Engineer: The target is a MarR family DNA-binding transcriptional regulator from Bacillota.

Target sequence: MENIYEELGKWISLIYRQFQIYINNELKDLNITSSEYIFLIKLYENKELNQEKLSSMYYIDKALTARSLKKLERKGYIKRYKDEDDKRAYRICVTNKALSIKSRIDGALNSWDKIISVNISNDEIKEVSRVLKDMSLRALEKSNDKK

Starting binder sequence: GLSDLSPEEEREMIRQQLLQYLELKVKEFVDDLVEVALDYEDRVAEVLAAAGSTSGEEVQRQLAEIERDFIAQRAKVEQEFANIYAEIQQLLAQ

Modelled complex:
Amino acid sequence: MENIYEELGKWISLIYRQFQIYINNELKDLNITSSEYIFLIKLYENKELNQEKLSSMYYIDKALTARSLKKLERKGYIKRYKDEDDKRAYRICVTNKALSIKSRIDGALNSWDKIISVNISNDEIKEVSRVLKDMSLRALEKSNDKK
Amino acid sequence: GLSDLSPEEEREMIRQQLLQYLELKVKEFVDDLVEVALDYEDRVAEVLAAAGSTSGEEVQRQLAEIERDFIAQRAKVEQEFANIYAEIQQLLAQ
Repeated sequence: MENIYEELGKWISLIYRQFQIYINNELKDLNITSSEYIFLIKLYENKELNQEKLSSMYYIDKALTARSLKKLERKGYIKRYKDEDDKRAYRICVTNKALSIKSRIDGALNSWDKIISVNISNDEIKEVSRVLKDMSLRALEKSNDKK
Repeated sequence: GLSDLSPEEEREMIRQQLLQYLELKVKEFVDDLVEVALDYEDRVAEVLAAAGSTSGEEVQRQLAEIERDFIAQRAKVEQEFANIYAEIQQLLAQ
């Protein structure tokens, strides 16, 4: 019983760091980093989003969000423009350049999932996903309690 | 499988993973500093391009705000990397 709690953080940290290295290498020729691609994923699902909503949807610091979006903009993957209803807000949409690479990003994510799921049954994967989601929400609750 | 690794082999694998991760974070840190500098330059250029239609007092106020934002953003990027570096060094010491 004690062993399963001692190792939980270790395995989560290893998977996270290896994923960041993996996705950075897979997207290197596109000049997209692990901190940037996540915003493209959300923007593919939503035609247009404001910058503040993007940071809250991914529980990411607003300054990091702004820097990542600025990098994507300089690289031609997104456009930013001022919201007509709120002049302090920026609205964000993907460009045709970003749309042209969507399948590459989706393929890389699917390949990662298959790599880390080798010899793990479909039922186990479903249960792990449910449990990790619950743990993520509990971690988020703890961080927000300090606020 | 994982049962085949000796404690020494596992430790070396984690060490190499941490070094690869550090290399990634150094690259990201440099890129972040460049982006903060480019944002500062862009904002200054915008203010100066509009200066002919703006009072000198207002131009100075806008430049001061941009400078404060630059200093704050640079400090935040430096602190973020310092935290990551310290964490990695602590893990490597284990």

Analyst: All structures and binding effects described here are computed predictions, not laboratory measurements.

Engineer: Say we engineer E87F into the binder. Is the prediction a gain, a loss, or no real change in binding?

Analyst: A loss. Binder Glu87, on helix 2, has no steady target contact, and with phenylalanine there the complex cannot be modelled reliably. The contacts don't explain why trading this charge for an aromatic ring hurts. The starting design remains the parent.

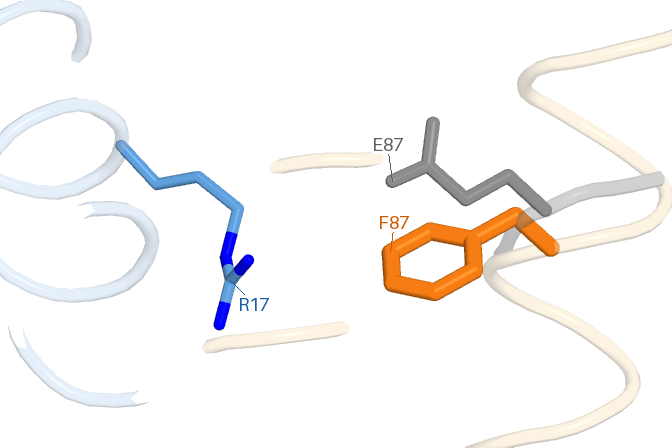
E87F near target Arg17, with the old side chain gray, the new one orange and target residues blue. Here and below, any dashes link polar atoms that lie close in one sampled model; the text goes by what most predictions agree on, which may be fewer bonds.

Engineer: Is the binder predicted to bind better with L91A?

Analyst: No, far worse, so leucine stays. Binder Leu91 on helix 2 only grazes target Arg17, yet the alanine design has no dependable placement. The larger hydrophobic side chain may support the binder's own fold.

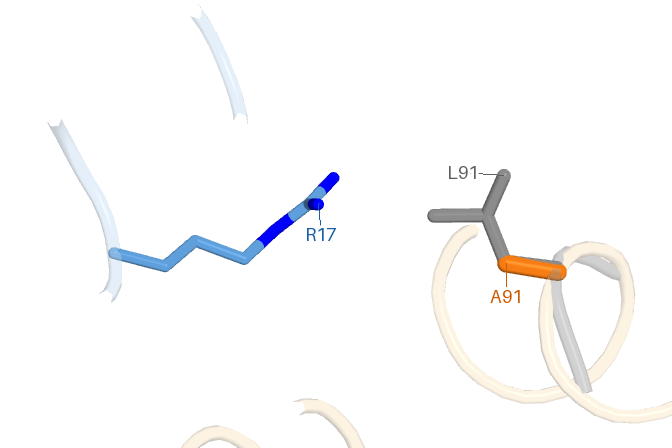
L91A overlaid on the parent's pose, with target Arg17.

Engineer: Should the combination of L24K, L38K and E80G be avoided?

Analyst: Yes, predicted binding drops sharply. On the parent's helix 1, Leu24 rests against target Gln20, Ile21 and Asn24, and Leu38 against target Arg74. Binder Glu80 forms a salt bridge with target Arg67, though it lies near the target's negative Asp61. No clear binding mode survives. Adding lysines and removing an acid probably suits this basic surface poorly, but no single mutation can be blamed.

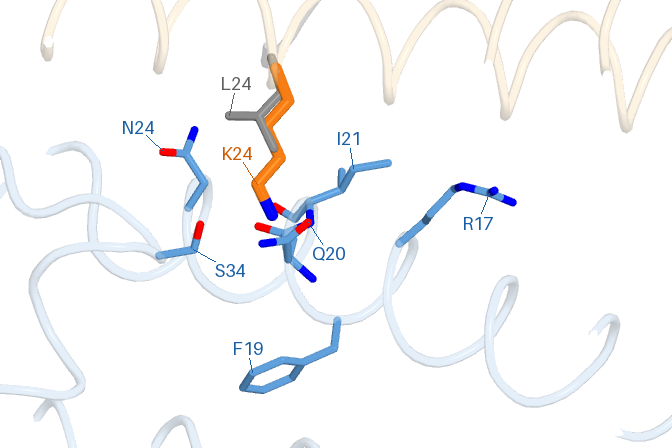
L24K overlaid on the parent's pose, with target residues including Gln20, Ile21 and Asn24.

Engineer: Say we introduce Y21W. Gain, loss, or no real change in predicted binding?

Analyst: A large gain, and this becomes the parent. Binder Tyr21 on helix 1 lies against target Arg17 and Gln20, hydrogen bonding to the latter. Tryptophan gives up that bond but keeps both neighbours and also reaches target Tyr16 and Ile21, so its broader ring probably fills the site better. Nearby, binder Ile14 meets target Leu14, and binder Gln17 gains hydrogen bonds to target Gln18 and the Leu14 backbone. Binder Lys76 loses its salt bridge to target Asp61.

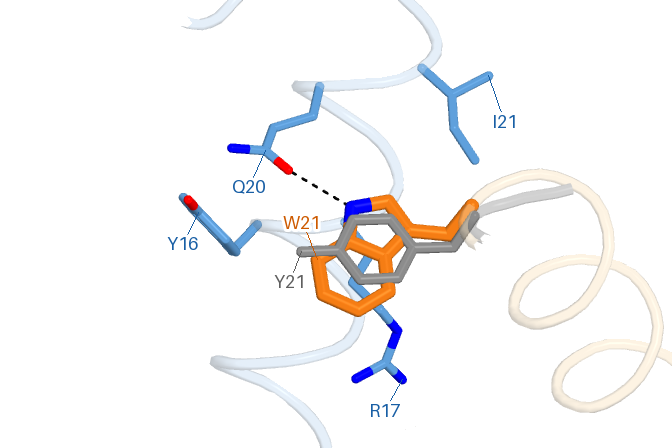
Y21W with target Tyr16, Arg17, Gln20 and Ile21.

Engineer: Is binding expected to improve with D32F, L38F and V77F?

Analyst: No, it is far worse, and the parent stands. Binder Asp32 forms salt bridges with target Arg67 and Lys71, while binder Leu38 and Val77 lean on target Arg74 and Arg67, respectively. With the three phenylalanines, no trustworthy complex emerges. Lost charge pairing and crowding are both plausible causes.

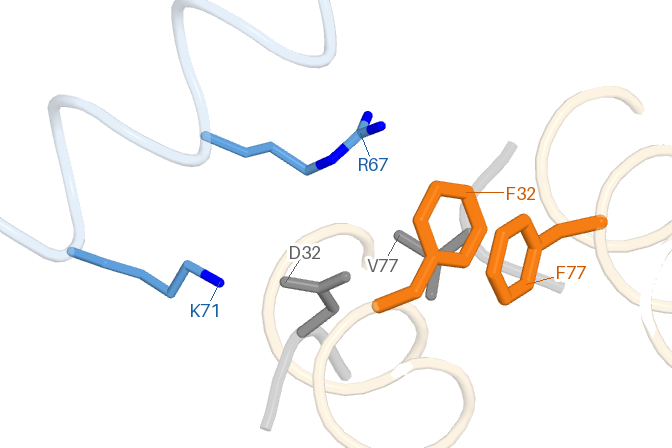
D32F and V77F with target Arg67 and Lys71.

Engineer: Should we avoid L24F, D32A and V36A together?

Analyst: Yes, modelled binding drops. Binder Phe24 keeps leucine's contacts with target Gln20 and Asn24 and adds Ile21. However, binder Ala32 loses the salt bridges to target Arg67 and Lys71, and Ala36 loses valine's faint touch on that arginine. Binder Ile14 also parts from target Leu14. The missing salt bridges are a likely cause, though this design doesn't isolate them.

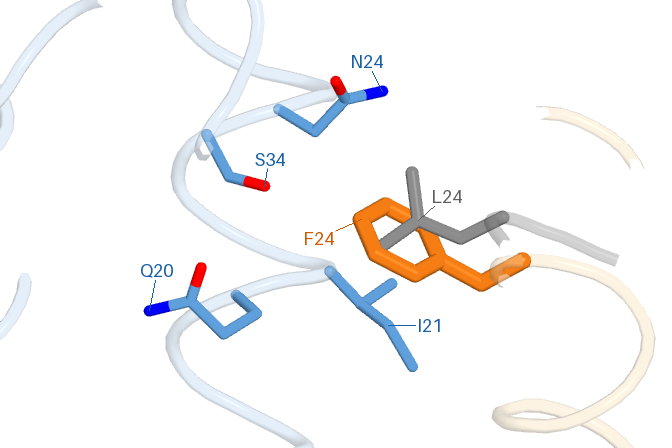
L24F with target Gln20, Ile21, Asn24 and Ser34.

Engineer: Say we make Q17D, V26T and V34E. What is predicted: gain, loss, or no real change?

Analyst: A gain, and all three carry into the new parent. Binder Asp17 keeps glutamine's contact with target Leu14 and its hydrogen bond to Gln18, while the hydrogen bond to target Arg17 becomes a salt bridge. Binder positions 26 and 34 make no steady target contact before or after. Elsewhere, binder Gln20 gains a hydrogen bond to target Gln18, and binder Ile14 shifts to target Lys10. The new charge pair may explain the gain, but the other mutations could contribute.

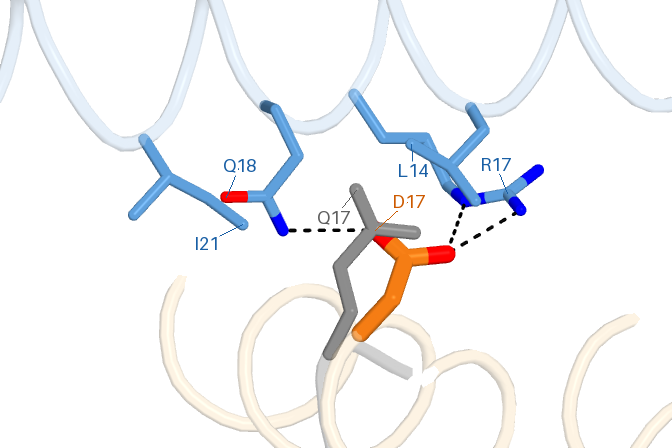
Q17D with target Leu14, Arg17, Gln18 and Ile21.

Engineer: Does the modelled binder bind better with D39S?

Analyst: No, about the same, so Asp39 stays. Its salt bridge to target Lys70 gives way to a serine that only brushes target Lys70 and Arg74. Binder Asp31 picks up a salt bridge with target Lys71, which may compensate, although it also nears the target's negative Glu36.

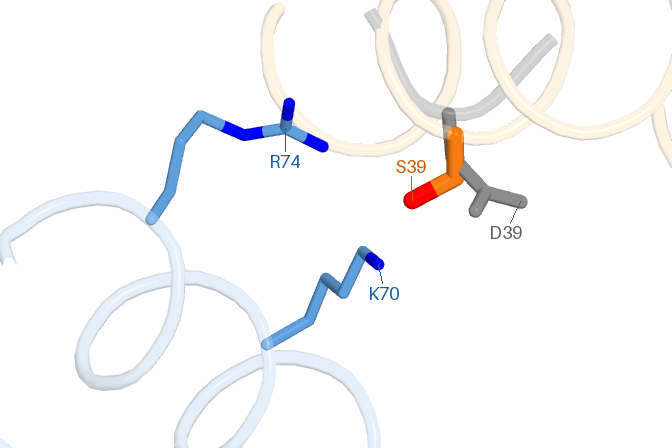
D39S with target Lys70 and Arg74.

Engineer: Should Q73D be avoided?

Analyst: Not necessarily; it's predicted to be neutral, though it isn't carried forward. Binder Gln73 on helix 2 skims target Ala63 and Arg67, and the shorter aspartate makes no lasting contact. Simply placing an acid in the arginine's neighbourhood appears insufficient.

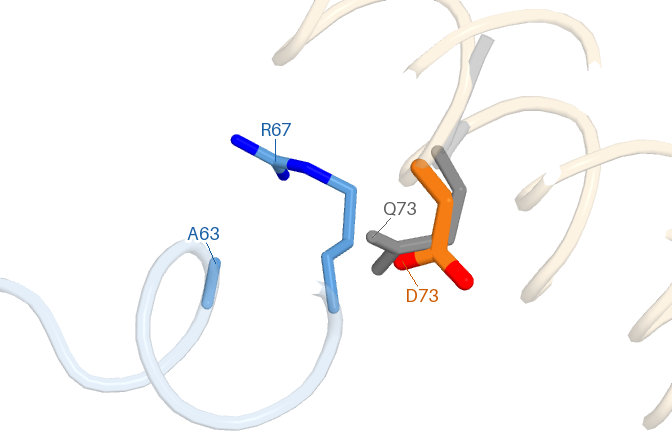
Q73D with target Ala63 and Arg67.

Engineer: Suppose we combine Q20Y, K27T and D39Q. Gain, loss, or no real change in computed binding?

Analyst: A large loss, so none is kept. In the parent, binder Gln20 hydrogen bonds to target Gln18, binder Lys27 sits near the target's like-charged Lys28, and binder Asp39 pairs with target Lys70. The new design's position on the target is uncertain. Since serine is tolerated at 39, losing that salt bridge alone seems an unlikely explanation.

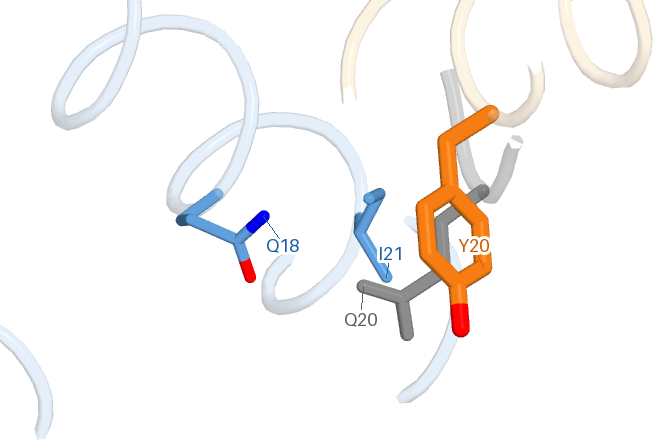
Q20Y with target Gln18 and Ile21.

Engineer: Is the binder expected to bind better with D17N, W21Y and K76R?

Analyst: No, about the same, and the parent is unchanged. Binder Asn17 trades the salt bridge to target Arg17 for a hydrogen bond. Binder Tyr21 loses target Tyr16 and Ile21. Binder Arg76 still touches target Ala63 but lacks the salt bridge to Asp61 that lysine makes in this parent. Given tryptophan's earlier advantage, the contacts don't explain the tie; its value may depend on the accompanying residues.

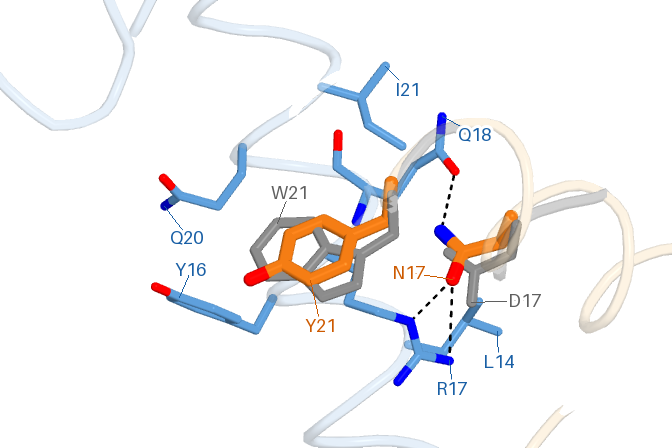
D17N and W21Y with target Leu14, Tyr16, Arg17, Gln18, Gln20 and Ile21.

Engineer: Should L24K on its own be avoided?

Analyst: Yes, predicted binding falls steeply. Binder Leu24 nestles against target Ile21 and Asn24, and lysine leaves no reliable bound arrangement. This spot probably needs a hydrophobic side chain, since burying a charge beside isoleucine is costly. The mutation could also be enough to account for the earlier loss with L38K and E80G.

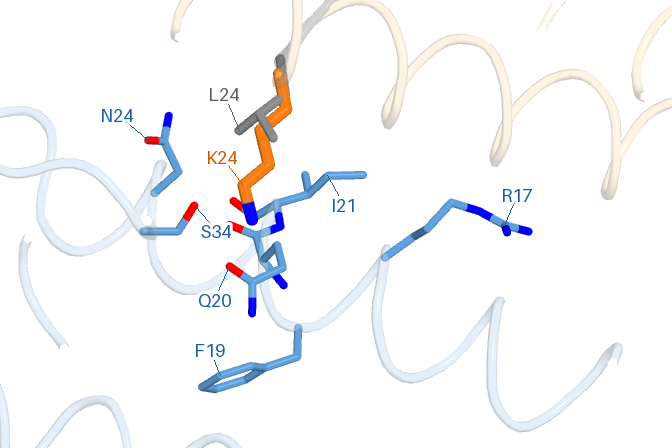
L24K overlaid on the parent's pose, with target residues including Gln20, Ile21 and Asn24.

Engineer: Say we build in D17Y, W21Y and D32P. Gain, loss, or no real change in predicted binding?

Analyst: A large loss, and the parent stays. These replace the binder acids that pair with target Arg17, Arg67 and Lys71, and shrink the ring that reaches target Tyr16 and Ile21. The resulting complex is too uncertain to read. Proline may also disrupt helix 1, but the effects can't be separated.

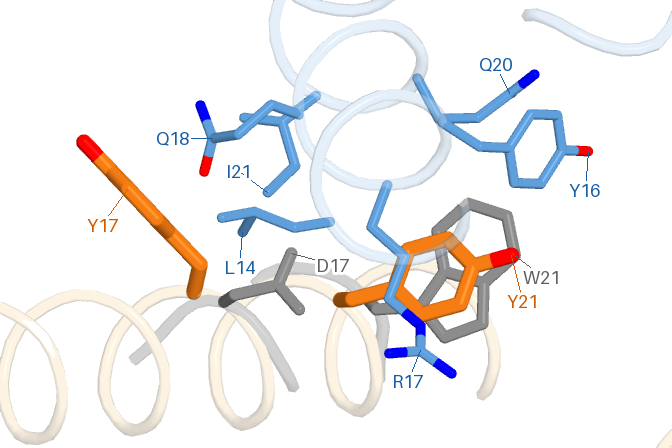
W21Y and D17Y with target Leu14, Tyr16, Arg17, Gln18, Gln20 and Ile21.

Engineer: Does predicted binding improve with V30K?

Analyst: No, it is about the same, so valine remains. Neither side chain at this helix 1 position engages the target, which probably explains the tolerance. Elsewhere, binder Met13 meets target Trp11, while binder Trp21 and Asp32 lose packing against target Ile21 and Arg67, respectively.

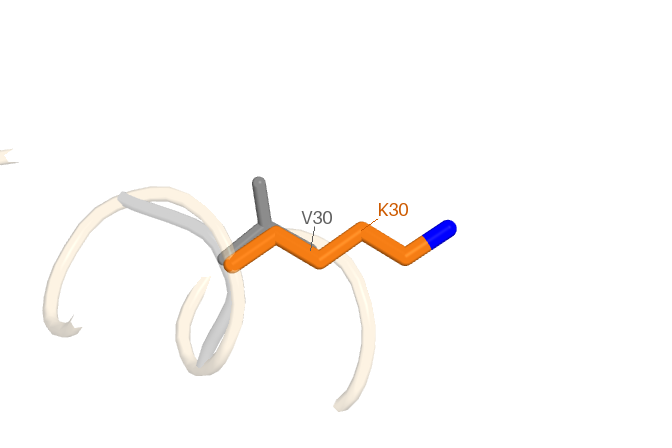
V30K, with no target residue close enough to be drawn.

Engineer: Should we steer clear of D17T, E28W and Q73N together?

Analyst: Yes, computed binding drops. Binder Thr17 keeps target Leu14 and Gln18 but loses the salt bridge to Arg17, which pairs with binder Glu87 instead. Binder Trp28 lies against target Thr33, Ser34 and Ser35, where glutamate makes only glancing contact, and binder Asn73 loses glutamine's light touch on the target. Binder Trp21 also slips off target Ile21. The added packing apparently doesn't make up for these losses.

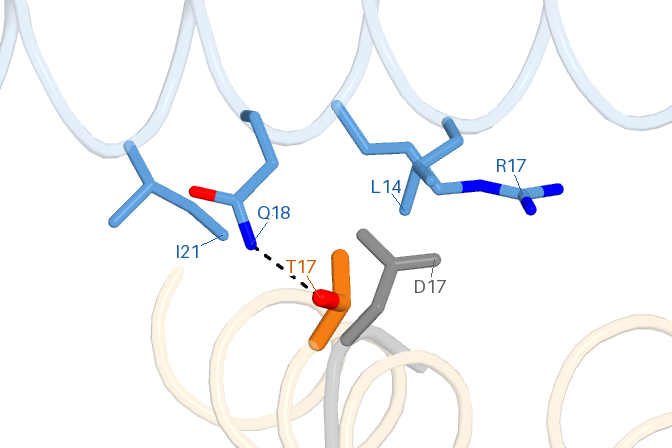
D17T with target Leu14, Arg17, Gln18 and Ile21.

Engineer: Say we engineer in L24R, E28P and E80R. Is a gain, a loss, or no real change expected?

Analyst: A large loss, with no credible docking, so none is retained. One arginine replaces the binder leucine beside target Ile21 and Asn24, echoing L24K. The other reverses the charge that pairs with target Arg67. Binder Glu28 has little target contact to lose, but proline could distort its helix. Any of these may contribute.

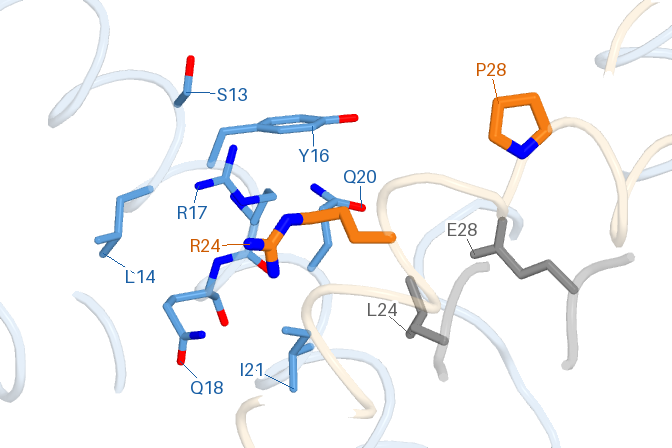
L24R and E28P overlaid on the parent's pose, with target residues including Arg17, Gln20 and Ile21.

Engineer: Is the binder predicted to bind better with D32Q?

Analyst: No, worse, so Asp32 stays. Its salt bridges to target Arg67 and Lys71 are reduced to a glutamine hydrogen bond with Arg67. Binder Asp31 takes up target Lys71, but binder Glu35 and Leu38 lose packing against target Lys70 and Arg74, respectively. This single mutation suggests that negative charge matters at 32, consistent with the losses in the designs carrying alanine, phenylalanine or proline there.

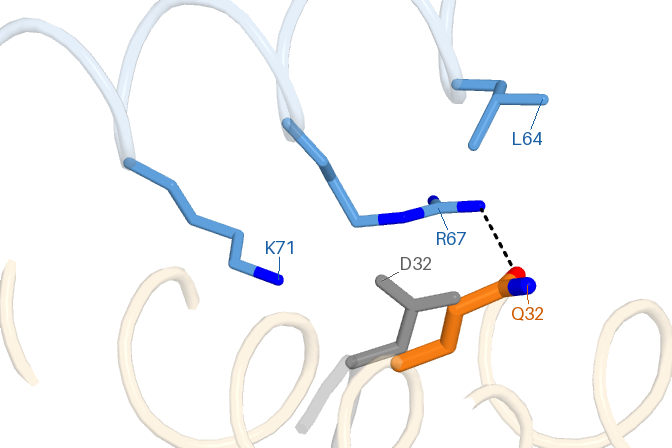
D32Q with target Leu64, Arg67 and Lys71.

Engineer: Should A93G be avoided?

Analyst: Not necessarily; the prediction is neutral, and the parent is kept. Binder position 93 lies at the end of helix 2, where neither residue holds a target contact and glycine's flexibility probably costs little.

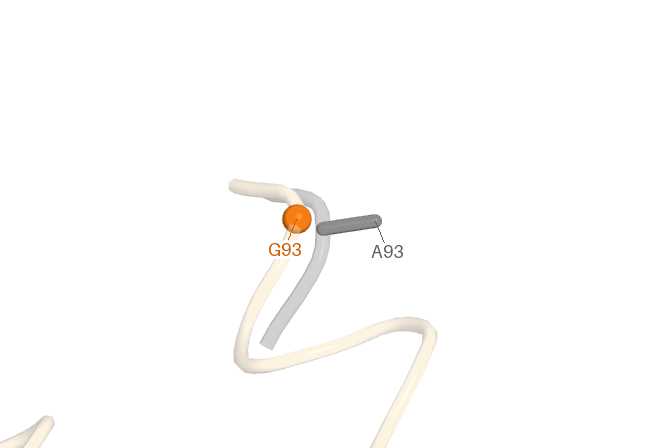
A93G, with no target residue close enough to be drawn.

Engineer: Which design is best overall?

Analyst: The one carrying Y21W, Q17D, V26T and V34E, which is predicted to bind far better than the start.

Final sequence: GLSDLSPEEEREMIRQDLLQWLELKTKEFVDDLEEVALDYEDRVAEVLAAAGSTSGEEVQRQLAEIERDFIAQRAKVEQEFANIYAEIQQLLAQ

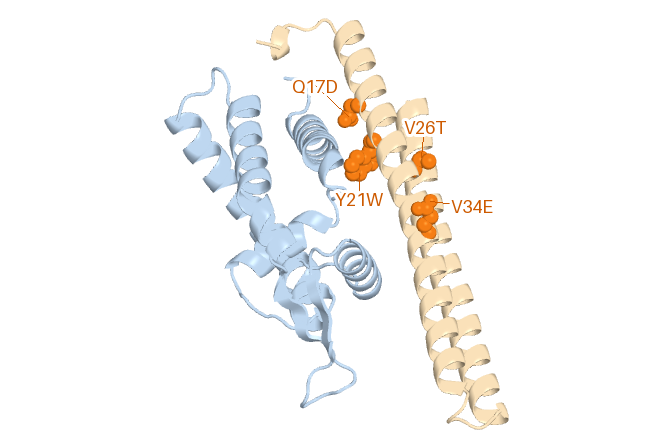
The whole final complex, with the target pale blue, the binder pale orange and side chains that differ from the start as orange spheres.

Engineer: What does this target want from a binder?

Analyst: The predictions favor a helix 1 that combines hydrophobic packing with well-placed acids. At binder position 21, they favor tryptophan spanning target Tyr16, Arg17, Gln20 and Ile21, although tyrosine ties in one combination. At 24, they favor leucine against target Ile21 and Asn24. Position 17 suits a short polar residue reaching target Arg17 and Gln18, either aspartate or possibly asparagine.

Farther along, they favor binder Asp32 pairing with target Arg67 and Lys71. Binder Glu35, Asp42 and Glu80 add salt bridges to the same basic stretch, and Leu38 and Val77 add packing, though none of these is changed alone. Binder positions 30, 39, 73 and 93 tolerate the single mutations tried.

The predictions argue against positive charge at 24, losing the acid at 32, and probably proline within helix 1. They also disfavor L91A and E87F, so a residue with little target contact isn't automatically free to change.